Designing a minibinder against NuoE

The surface this binder covers on NuoE, a subunit of bacterial NADH-quinone oxidoreductase, spans a group of helices, a stretch of loop and several neighbouring strands. It mixes aromatic and methionine side chains with charged ones. All structures and binding effects here are computed, not measured, so they may be mistaken.

The target sequence is: MEIKFDENELKRVEEIKAKYPQTQAALMGVLWLAQKKFGWISKEVIEYVAKLLDLPPSHVDGVVSFYTMYFKKPMGKYHIQVCTNVSCMLRGGEEIYHHLCESLGIKNGEVTPDGLFSIEEVECMGACGGAPMIAINEDYYENLDIPLVDQLLEKLKNGNGTSL

The starting binder, a 90-residue helical protein, is: MWRLLRMLRELAEQIPDDDARDKVLEAANEVQEAAKNGDLDEAEEKVRELLEEVSDGDNPIFKNLSEEQREQILMVLEFMLFMLDEKRHH

Here is the predicted structure of the unmutated complex.
């Protein structure tokens, strides 16, 4: 994918710069737009955003590294985040994690060969009352069991999005 | 949003003053509950309330934050406002 914002996205960049005159706040917003468009924050994305905002690439790289919502390696189109803290594991979170790994043929931190899925083990997402739970990109799924996980995976493989 | 809330909690845990730390943690819980319920107006209100309190250099709870701690917390809160605005428009 070419690392370039289109005209509408550049207008969004100008809106962000105007709304957040402090340079670092604007940088964080522009990096978020870049991650949504490009999937992750590669070195090429860092250099592009740095040039776009007239910042040193090392400064941009530092922000990407410090703030944990920015991905510094390729992720799947559907990035699955599984809560595996103690409270979630007591409610079957480990079983969900292992099932996802087996079903997709990948482990924590890996991407399926077709680029469709990735898995990340995460500490508590703040919703342990809804365990077992996962997040797929920005969408939360609570009170999961194996059949529901399978339904979600089939829906995503068929291109129907995260809606059940 | 959960990653931002996690960052906010981690920053709060580094605050030596119990009252300041507990205030930030309480706000994080309130924002999380509002966001879980889909109440973007409530979540934004809670973020703005904390932002105003932390920004106020004379606030009795937060006056002893180091400049670094204050800046980090404010930046996370401002980015939370950005994320909430993105949800409303996209």
């Amino acid at each position: 994918m070419e690392i370039k914002f289109d005209e509408n996205e550049l207008k969004r960049v100008e809106e962000i710069k105007a709304k957040y005159p402090q340079t670092q706040a604007a940088l964080m917003g522009v990096l978020w737009l870049a991650q949504k468009k490009f999937g992750w924050i590669s070195k090429e994305v860092i250099e592009y955003v740095a040039k776009l905002l007239d910042l040193p690439p090392s400064h941009v790289d530092g922000v990407v590294s410090f703030y944990t919502m920015y991905f510094k390696k390729p992720m799947g189109k559907y990035h699955i985040q599984v809560c595996t803290n103690v409270s979630c594991m007591l409610r079957g979170g480990e079983e969900i994690y292992h099932h996802l790994c087996e079903s997709l043929g990948i482990k924590n931190g890996e991407v399926t060969p077709d680029g469709l899925f990735s898995i990340e083990e995460v500490e508590c997402m703040g919703a342990c009352g809804g365990a077992p739970m996962i997040a797929i990109n920005e969408d939360y799924y609570e009170n999961l069991d194996i059949p529901l996980v399978d339904q979600l995976l089939e829906k995503l493989k068929n291109g129907n999005g995260t809606s059940l | 949003m959960w990653r931002l809330l996690r960052m906010l909690r981690e920053l709060a845990e580094q605050i030596p003053d119990d009252d300041a730390r507990d205030k930030v943690l309480e706000a994080a819980n309130e924002v999380q509950e509002a966001a879980k319920n889909g109440d973007l107006d409530e979540a934004e209100e809670k973020v703005r309330e904390l932002l105003e309190e932390v920004s106020d250099g004379d606030n009795p709870i937060f006056k002893n934050l180091s400049e670094e701690q204050r800046e980090q917390i404010l930046m996370v809160l401002e980015f939370m406002l950005f994320m909430l605005d993105e949800k409303r428009h996209h």

The binder meets the target through helices 1, 2 and 4. Each variant is made from the working design, the best so far, and compared with it.

1. What does R6N do in the binder's first helix? Predicted binding stays about the same. Arg6 lies against target Glu123 and forms a salt bridge with it, whereas the shorter, neutral Asn6 hydrogen-bonds to the backbone of target Cys124. The salt bridge appears replaceable, but the mutation is not kept.

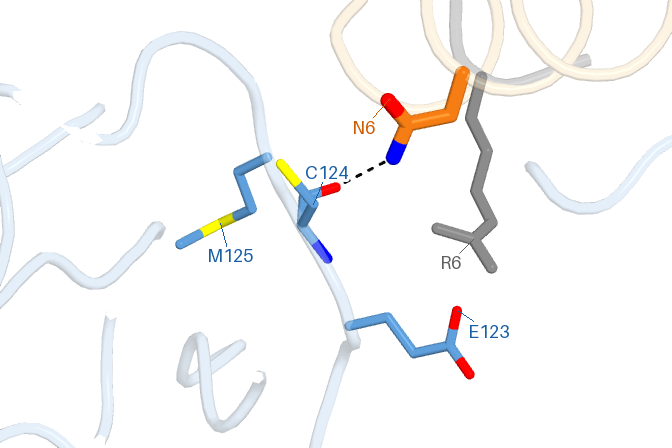
R6N beside target Glu123, Cys124 and Met125, with the old side chain in gray, the new one in orange and target residues in blue. In every panel, a dashed line is a polar contact in that particular model; a bond that most other predictions lack is treated as absent in the text.

2. How does W2F/R3K, at the start of that helix, fare? The modelled interaction is essentially unchanged, and neither mutation is kept. Trp2 hydrogen-bonds to target Gln81 and rests against it, Val122, Met125 and Tyr140. Phe2, with no ring NH to donate, lies against Val122 and Cys124 and makes a backbone hydrogen bond to Tyr140. Lys3 also gives up a bond to Gln81, but retains Arg3's links to target Thr68, Met69 and Glu120. Preserving an aromatic ring and a positive charge may be enough here.

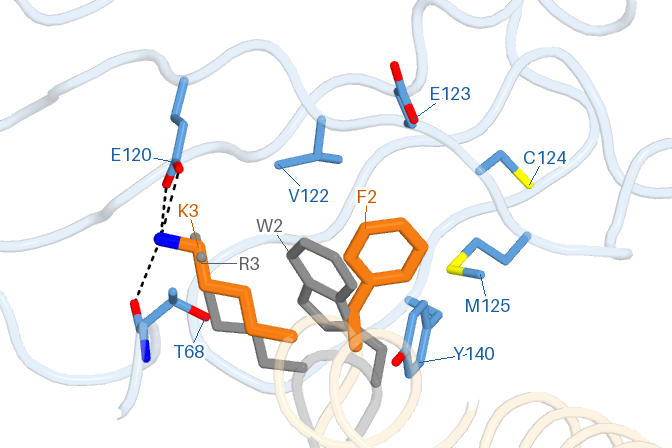
W2F/R3K with target Thr68, Glu120, Val122, Cys124 and Tyr140.

3. What follows from Q32M in helix 2? The variant is predicted to bind better and becomes the working design. Binder Gln32 touches target Gly126 and hydrogen-bonds to its backbone, while Met32 settles against target Tyr140. A flexible, nonpolar side chain on an aromatic ring plausibly offers more than the lost bond. Binder Lys36 also gains contact with Tyr140, and binder Glu86 gains a salt bridge to the target's own Lys36.

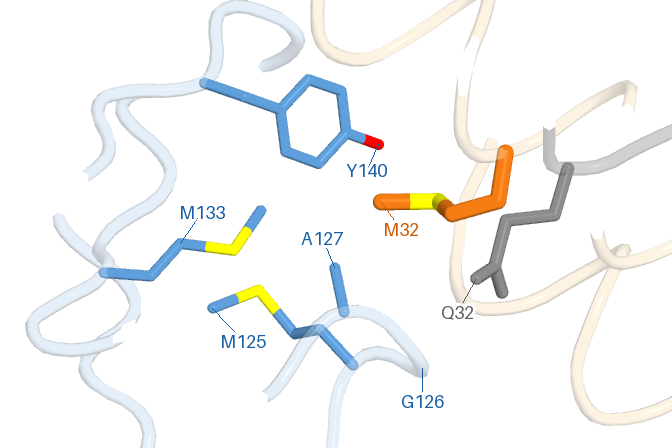
Q32M with target Met125, Gly126 and Tyr140.

4. Does R6E/E86D, in helices 1 and 4, change the picture? The calculation rates it about level, so the working design stands. Glu6 loses the salt bridge to target Glu123 and finds no lasting partner, again suggesting that this bridge is dispensable. Asp86, though shorter than glutamate, still pairs with target Arg12 and Lys36 and adds a hydrogen bond to target Trp32. Either acid seems to suit this basic patch.

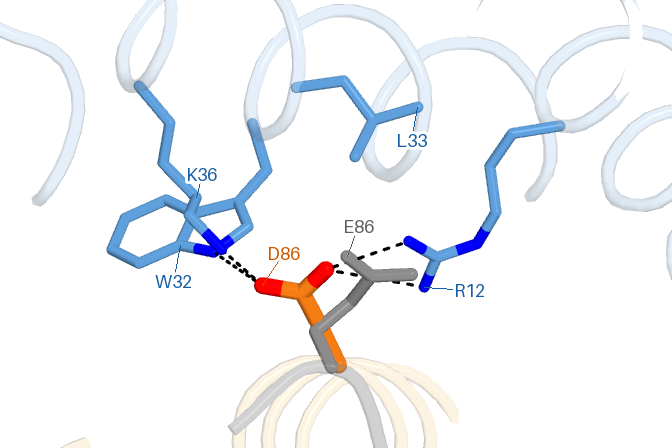
E86D with target Arg12, Trp32 and Lys36.

5. What is the effect of L74K/F79L in helix 4? The modelled interaction gets weaker, and the pair is dropped. Binder position 74 has no steady hold on the target as either leucine or lysine. Phe79 sits among target Met28, Trp32 and Met69, and the smaller Leu79 reaches only the methionines. Losing the tryptophan is a likely cause, though this variant cannot separate the two mutations.

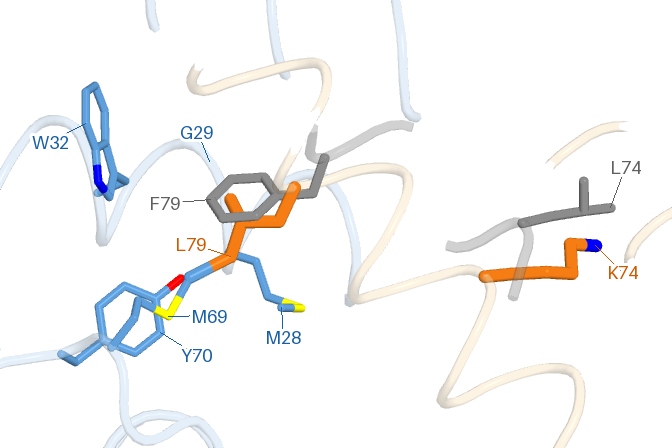
L74K/F79L, with target Met28, Trp32 and Met69.

6. What about M1K/H90W, at the two ends of the binder? It is predicted to bind far worse and is discarded. In the working design, the backbone of Met1 hydrogen-bonds to target Glu138, and His90 only grazes target Lys36. The variant cannot be placed reliably on the target, so there are no new contacts to interpret, and the modest old ones do not explain so large a drop.

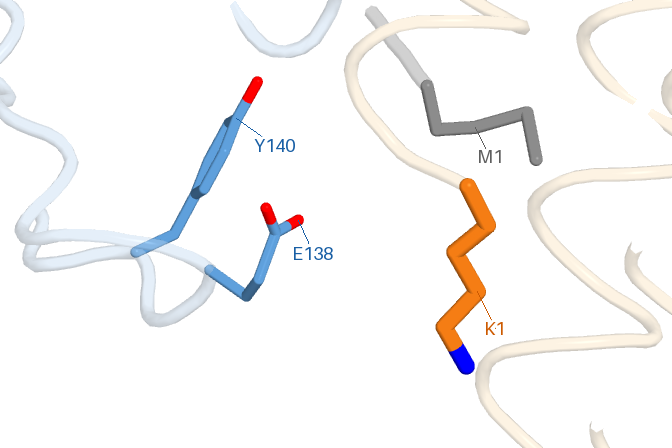
M1K with target Glu138 and Tyr140.

7. How does the calculation treat R3E/P16E, in helix 1 and the loop after it? It disfavors the pair, which is set aside. Glu3 retains contact with target Met69 and Gln81 but loses Arg3's hold on Thr68 and its salt bridge to Glu120. Binder position 16 has no steady target contact before or after. Placing an acid near Glu120 is the likelier problem, since the lysine tried earlier keeps that bridge, although removing a proline could also alter the loop.

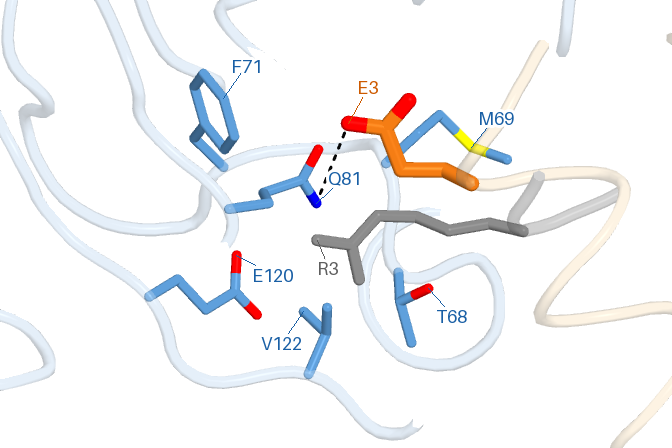
R3E with target Thr68, Met69, Gln81 and Glu120.

8. Where does R9F/F79L, in helices 1 and 4, lead? The modelled interaction gets much weaker, and the variant is rejected. Arg9 skims target Gly126, and Phe9 merely skims Met125, so the new ring finds little to cover. Leu79 again misses target Trp32. Contacts also shift along helix 1, where binder Met7 leaves target Phe66, so the loss may be spread across the interface.

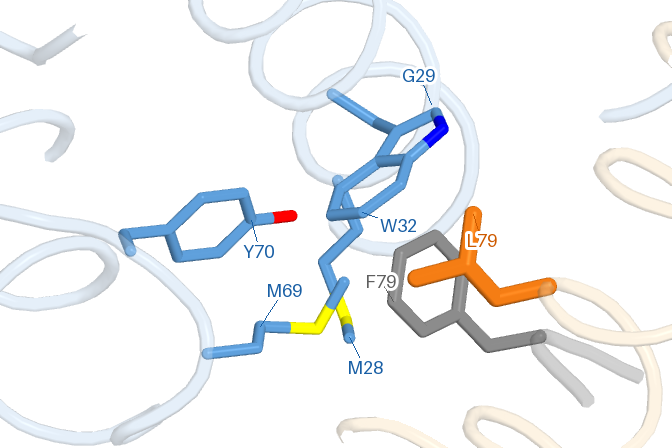
F79L with target Met28, Trp32 and Met69.

9. What does F79L do alone? It is predicted to bind worse, so Phe79 stays. Leucine keeps target Met28 and Met69 and loses Trp32, with no other contact changing. This isolates the cost and suggests that the site needs the reach and flat face of a ring. It could account for the result with L74K, while the steeper fall with R9F hints at an extra penalty from that mutation.

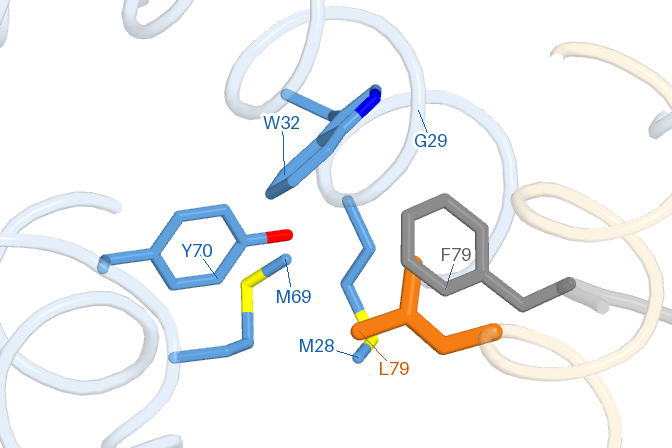
F79L with target Met28, Gly29, Trp32 and Met69.

10. And M83L, one turn further along helix 4? Predicted binding hardly moves, and Met83 is retained. Both methionine and leucine lie against target Trp32, so this position seems to accept either nonpolar shape.

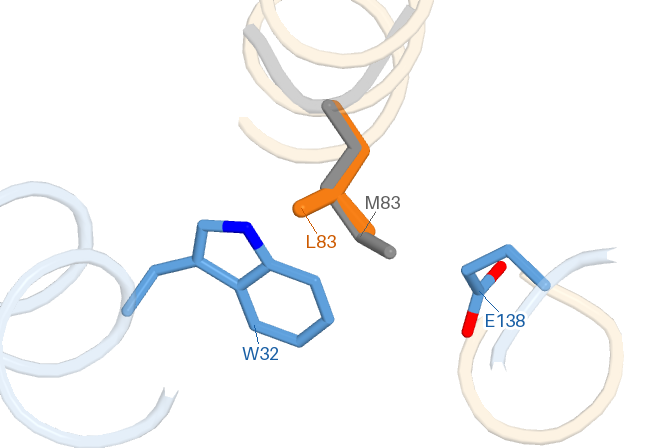
M83L with target Trp32 and Glu138.

11. What comes of W2Y in helix 1? The calculation disfavors it, and Trp2 stays. Tyr2 still lies against target Val122, Met125 and Tyr140 and touches Gln81, but the hydrogen bonds to Gln81 and Tyr140 are gone. Phenylalanine, tried alongside R3K, also lacks the Gln81 bond without a predicted cost, so that loss is an incomplete explanation. The tyrosine hydroxyl may fit poorly, or the lost backbone bond to Tyr140 may matter.

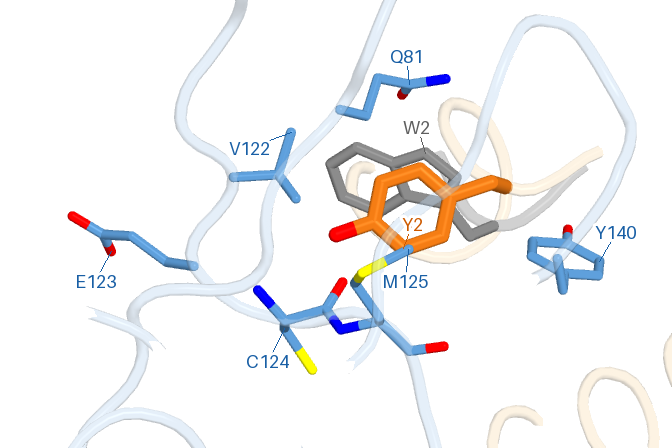
W2Y with target Gln81, Val122, Met125 and Tyr140.

12. How does K87H, near the end of helix 4, turn out? It is predicted to bind much worse and is not adopted. Lys87 hydrogen-bonds to the backbone of target Glu138 and forms a salt bridge with Asp139. Histidine, shorter and mostly uncharged, holds neither, and binder Met1 loses its bond to Glu138 as well. A long, positive side chain appears to help secure this acidic edge in the working design.

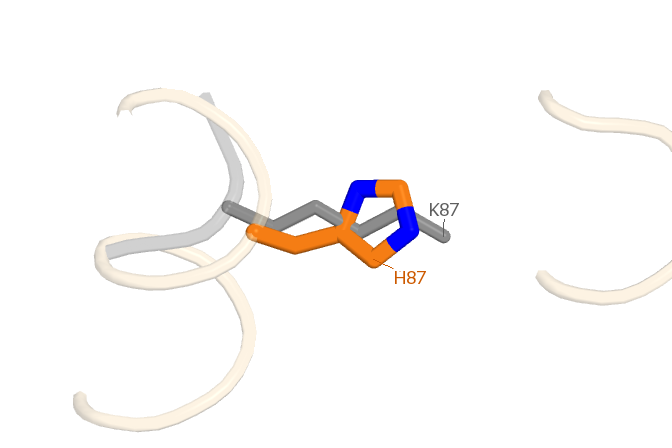
K87H, with the old binder laid onto the new pose and no target residue near enough to be drawn.

13. What happens with M75K/F82Y in helix 4? The modelled interaction weakens sharply, and both mutations are dropped. Met75 rests on target Met28, whereas Lys75 touches Gln24 instead. Phe82 nestles among target Ile16, Gly29 and Trp32, while Tyr82 trades Trp32 for Tyr20. Both changes add polarity along a largely nonpolar face, a plausible cause, but their shares are unknown.

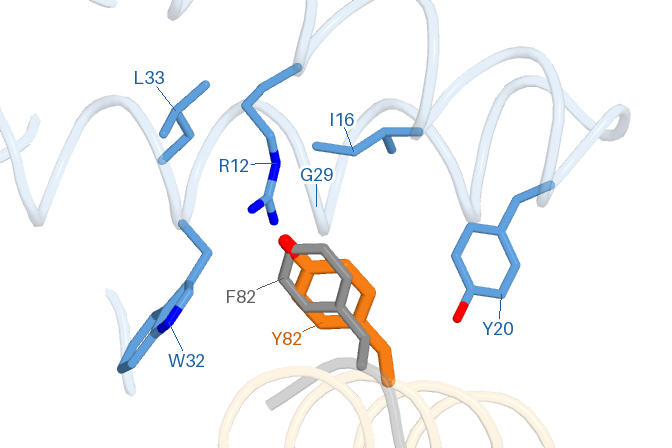
F82Y with target Ile16, Tyr20, Gly29 and Trp32.

14. What is the result of A35S/M83K, in helices 2 and 4? It is strongly disfavored by the calculation and left behind. Ala35 brushes target Tyr140, and Ser35 makes no lasting contact. Lys83 stays against target Trp32 and gains a salt bridge to Glu138, but binder Lys87 loses both Glu138 and Asp139. The new lysine may displace its neighbour, though the serine could contribute too.

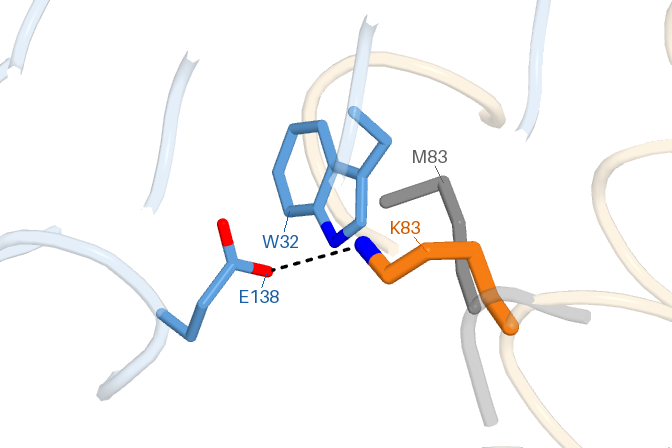
M83K with target Trp32 and Glu138.

15. How about K36G/E78S, also in helices 2 and 4? The variant is predicted to bind far worse, and the working design stands. Binder Lys36 lies along target Tyr140 and forms a salt bridge with Glu142, while glycine scarcely reaches Glu142. Binder Met32 also slips from Tyr140 to Gly126. Position 78 only grazes target Tyr20 either way, which points to K36G as the likelier cause, particularly as glycine can loosen a helix.

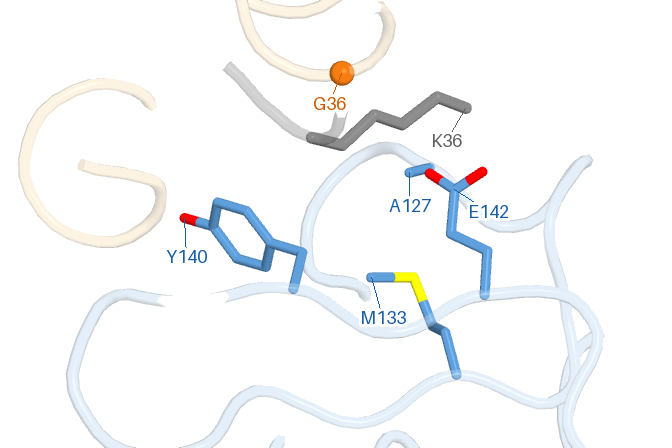
K36G with target Tyr140 and Glu142.

16. What does L4T/Q72E bring to helices 1 and 4? The modelled interaction gets stronger, and this becomes the working design. Thr4 touches target Met69 just as leucine does. Gln72 has no steady partner, whereas Glu72 leans on target Phe66, perhaps through its nonpolar stem. Binder Trp2 moves from target Met125 toward Met133, Ile134 and Ala135, and both it and Arg3 lose their bonds to Gln81. With these mixed changes, the gain cannot be assigned to either mutation.

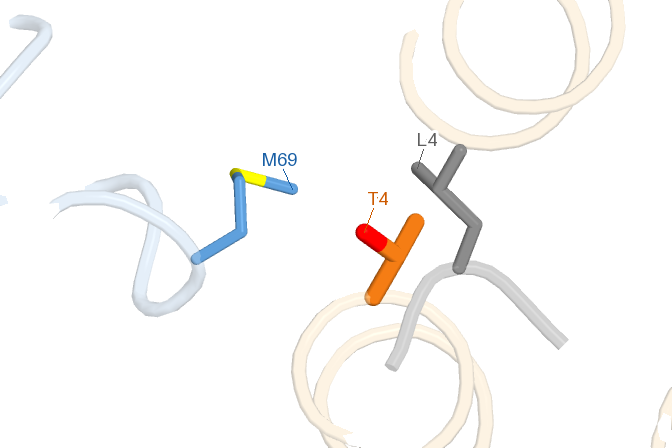
L4T with target Met69.

17. How does M7F/E78K, in the same two helices, fare? It is predicted to bind better and is carried forward. Met7 touches target Phe66 and Tyr67, and the broader Phe7 extends this to Thr68 and Met69. Glu78 has no steady contact, while Lys78 hydrogen-bonds to target Gln22. Binder Trp2 and Arg3 regain their bonds to Gln81, though Arg3 releases the Thr68 backbone. Fuller coverage of the loop and the new polar link could both contribute.

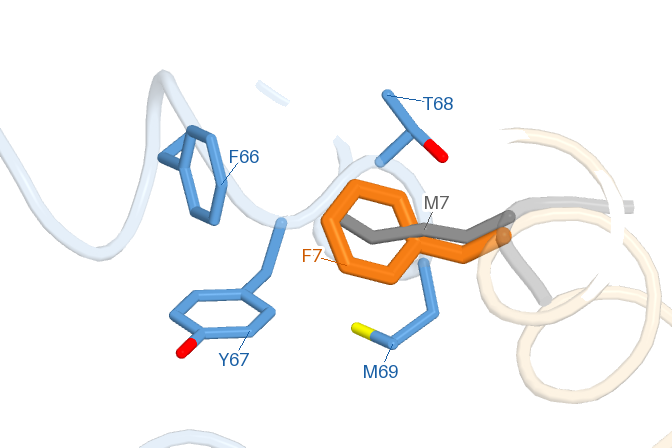
M7F with target Phe66, Tyr67, Thr68 and Met69.

The best design overall carries L4T/M7F/Q32M/Q72E/E78K and is predicted to bind far better than the starting binder, with a confidently modelled interface.

Its sequence is: MWRTLRFLRELAEQIPDDDARDKVLEAANEVMEAAKNGDLDEAEEKVRELLEEVSDGDNPIFKNLSEEQREEILMVLKFMLFMLDEKRHH

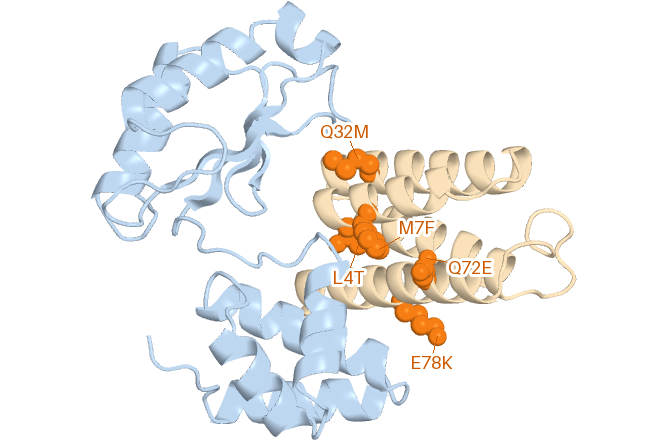
The final complex, with the target in pale blue, the binder in pale orange and the side chains that differ from the start as orange spheres.

For this target, the predictions favor a nonpolar face on binder helix 4, with Met75, Phe79, Phe82 and methionine or leucine at 83 covering the region around target Met28 and Trp32. The ring at 79 has the most direct support. In helix 1, they favor tryptophan at 2 (phenylalanine is tolerated alongside Lys3) and a positive residue at 3 facing target Glu120, while position 6 is permissive. Binder Met32 against target Tyr140 is an isolated gain. Phe7 on the target loop from Phe66 to Met69 is supported only together with Lys78, and Thr4 only together with Glu72.

Around this core, the modelled binder places acids at 85 and 86 toward target Arg12 and Lys19. Its lysines at 36 and 87, which meet target Glu142 and Asp139 in earlier models, seem worth keeping, although neither is a steady contact in the final one. The predictions argue against leucine at 79, tyrosine at 2 and histidine at 87. Less certainly, because the mutations come in pairs, they warn against an acid at 3, phenylalanine at 9, glycine at 36, changing both chain ends, and adding charge or polarity to the nonpolar face of helix 4.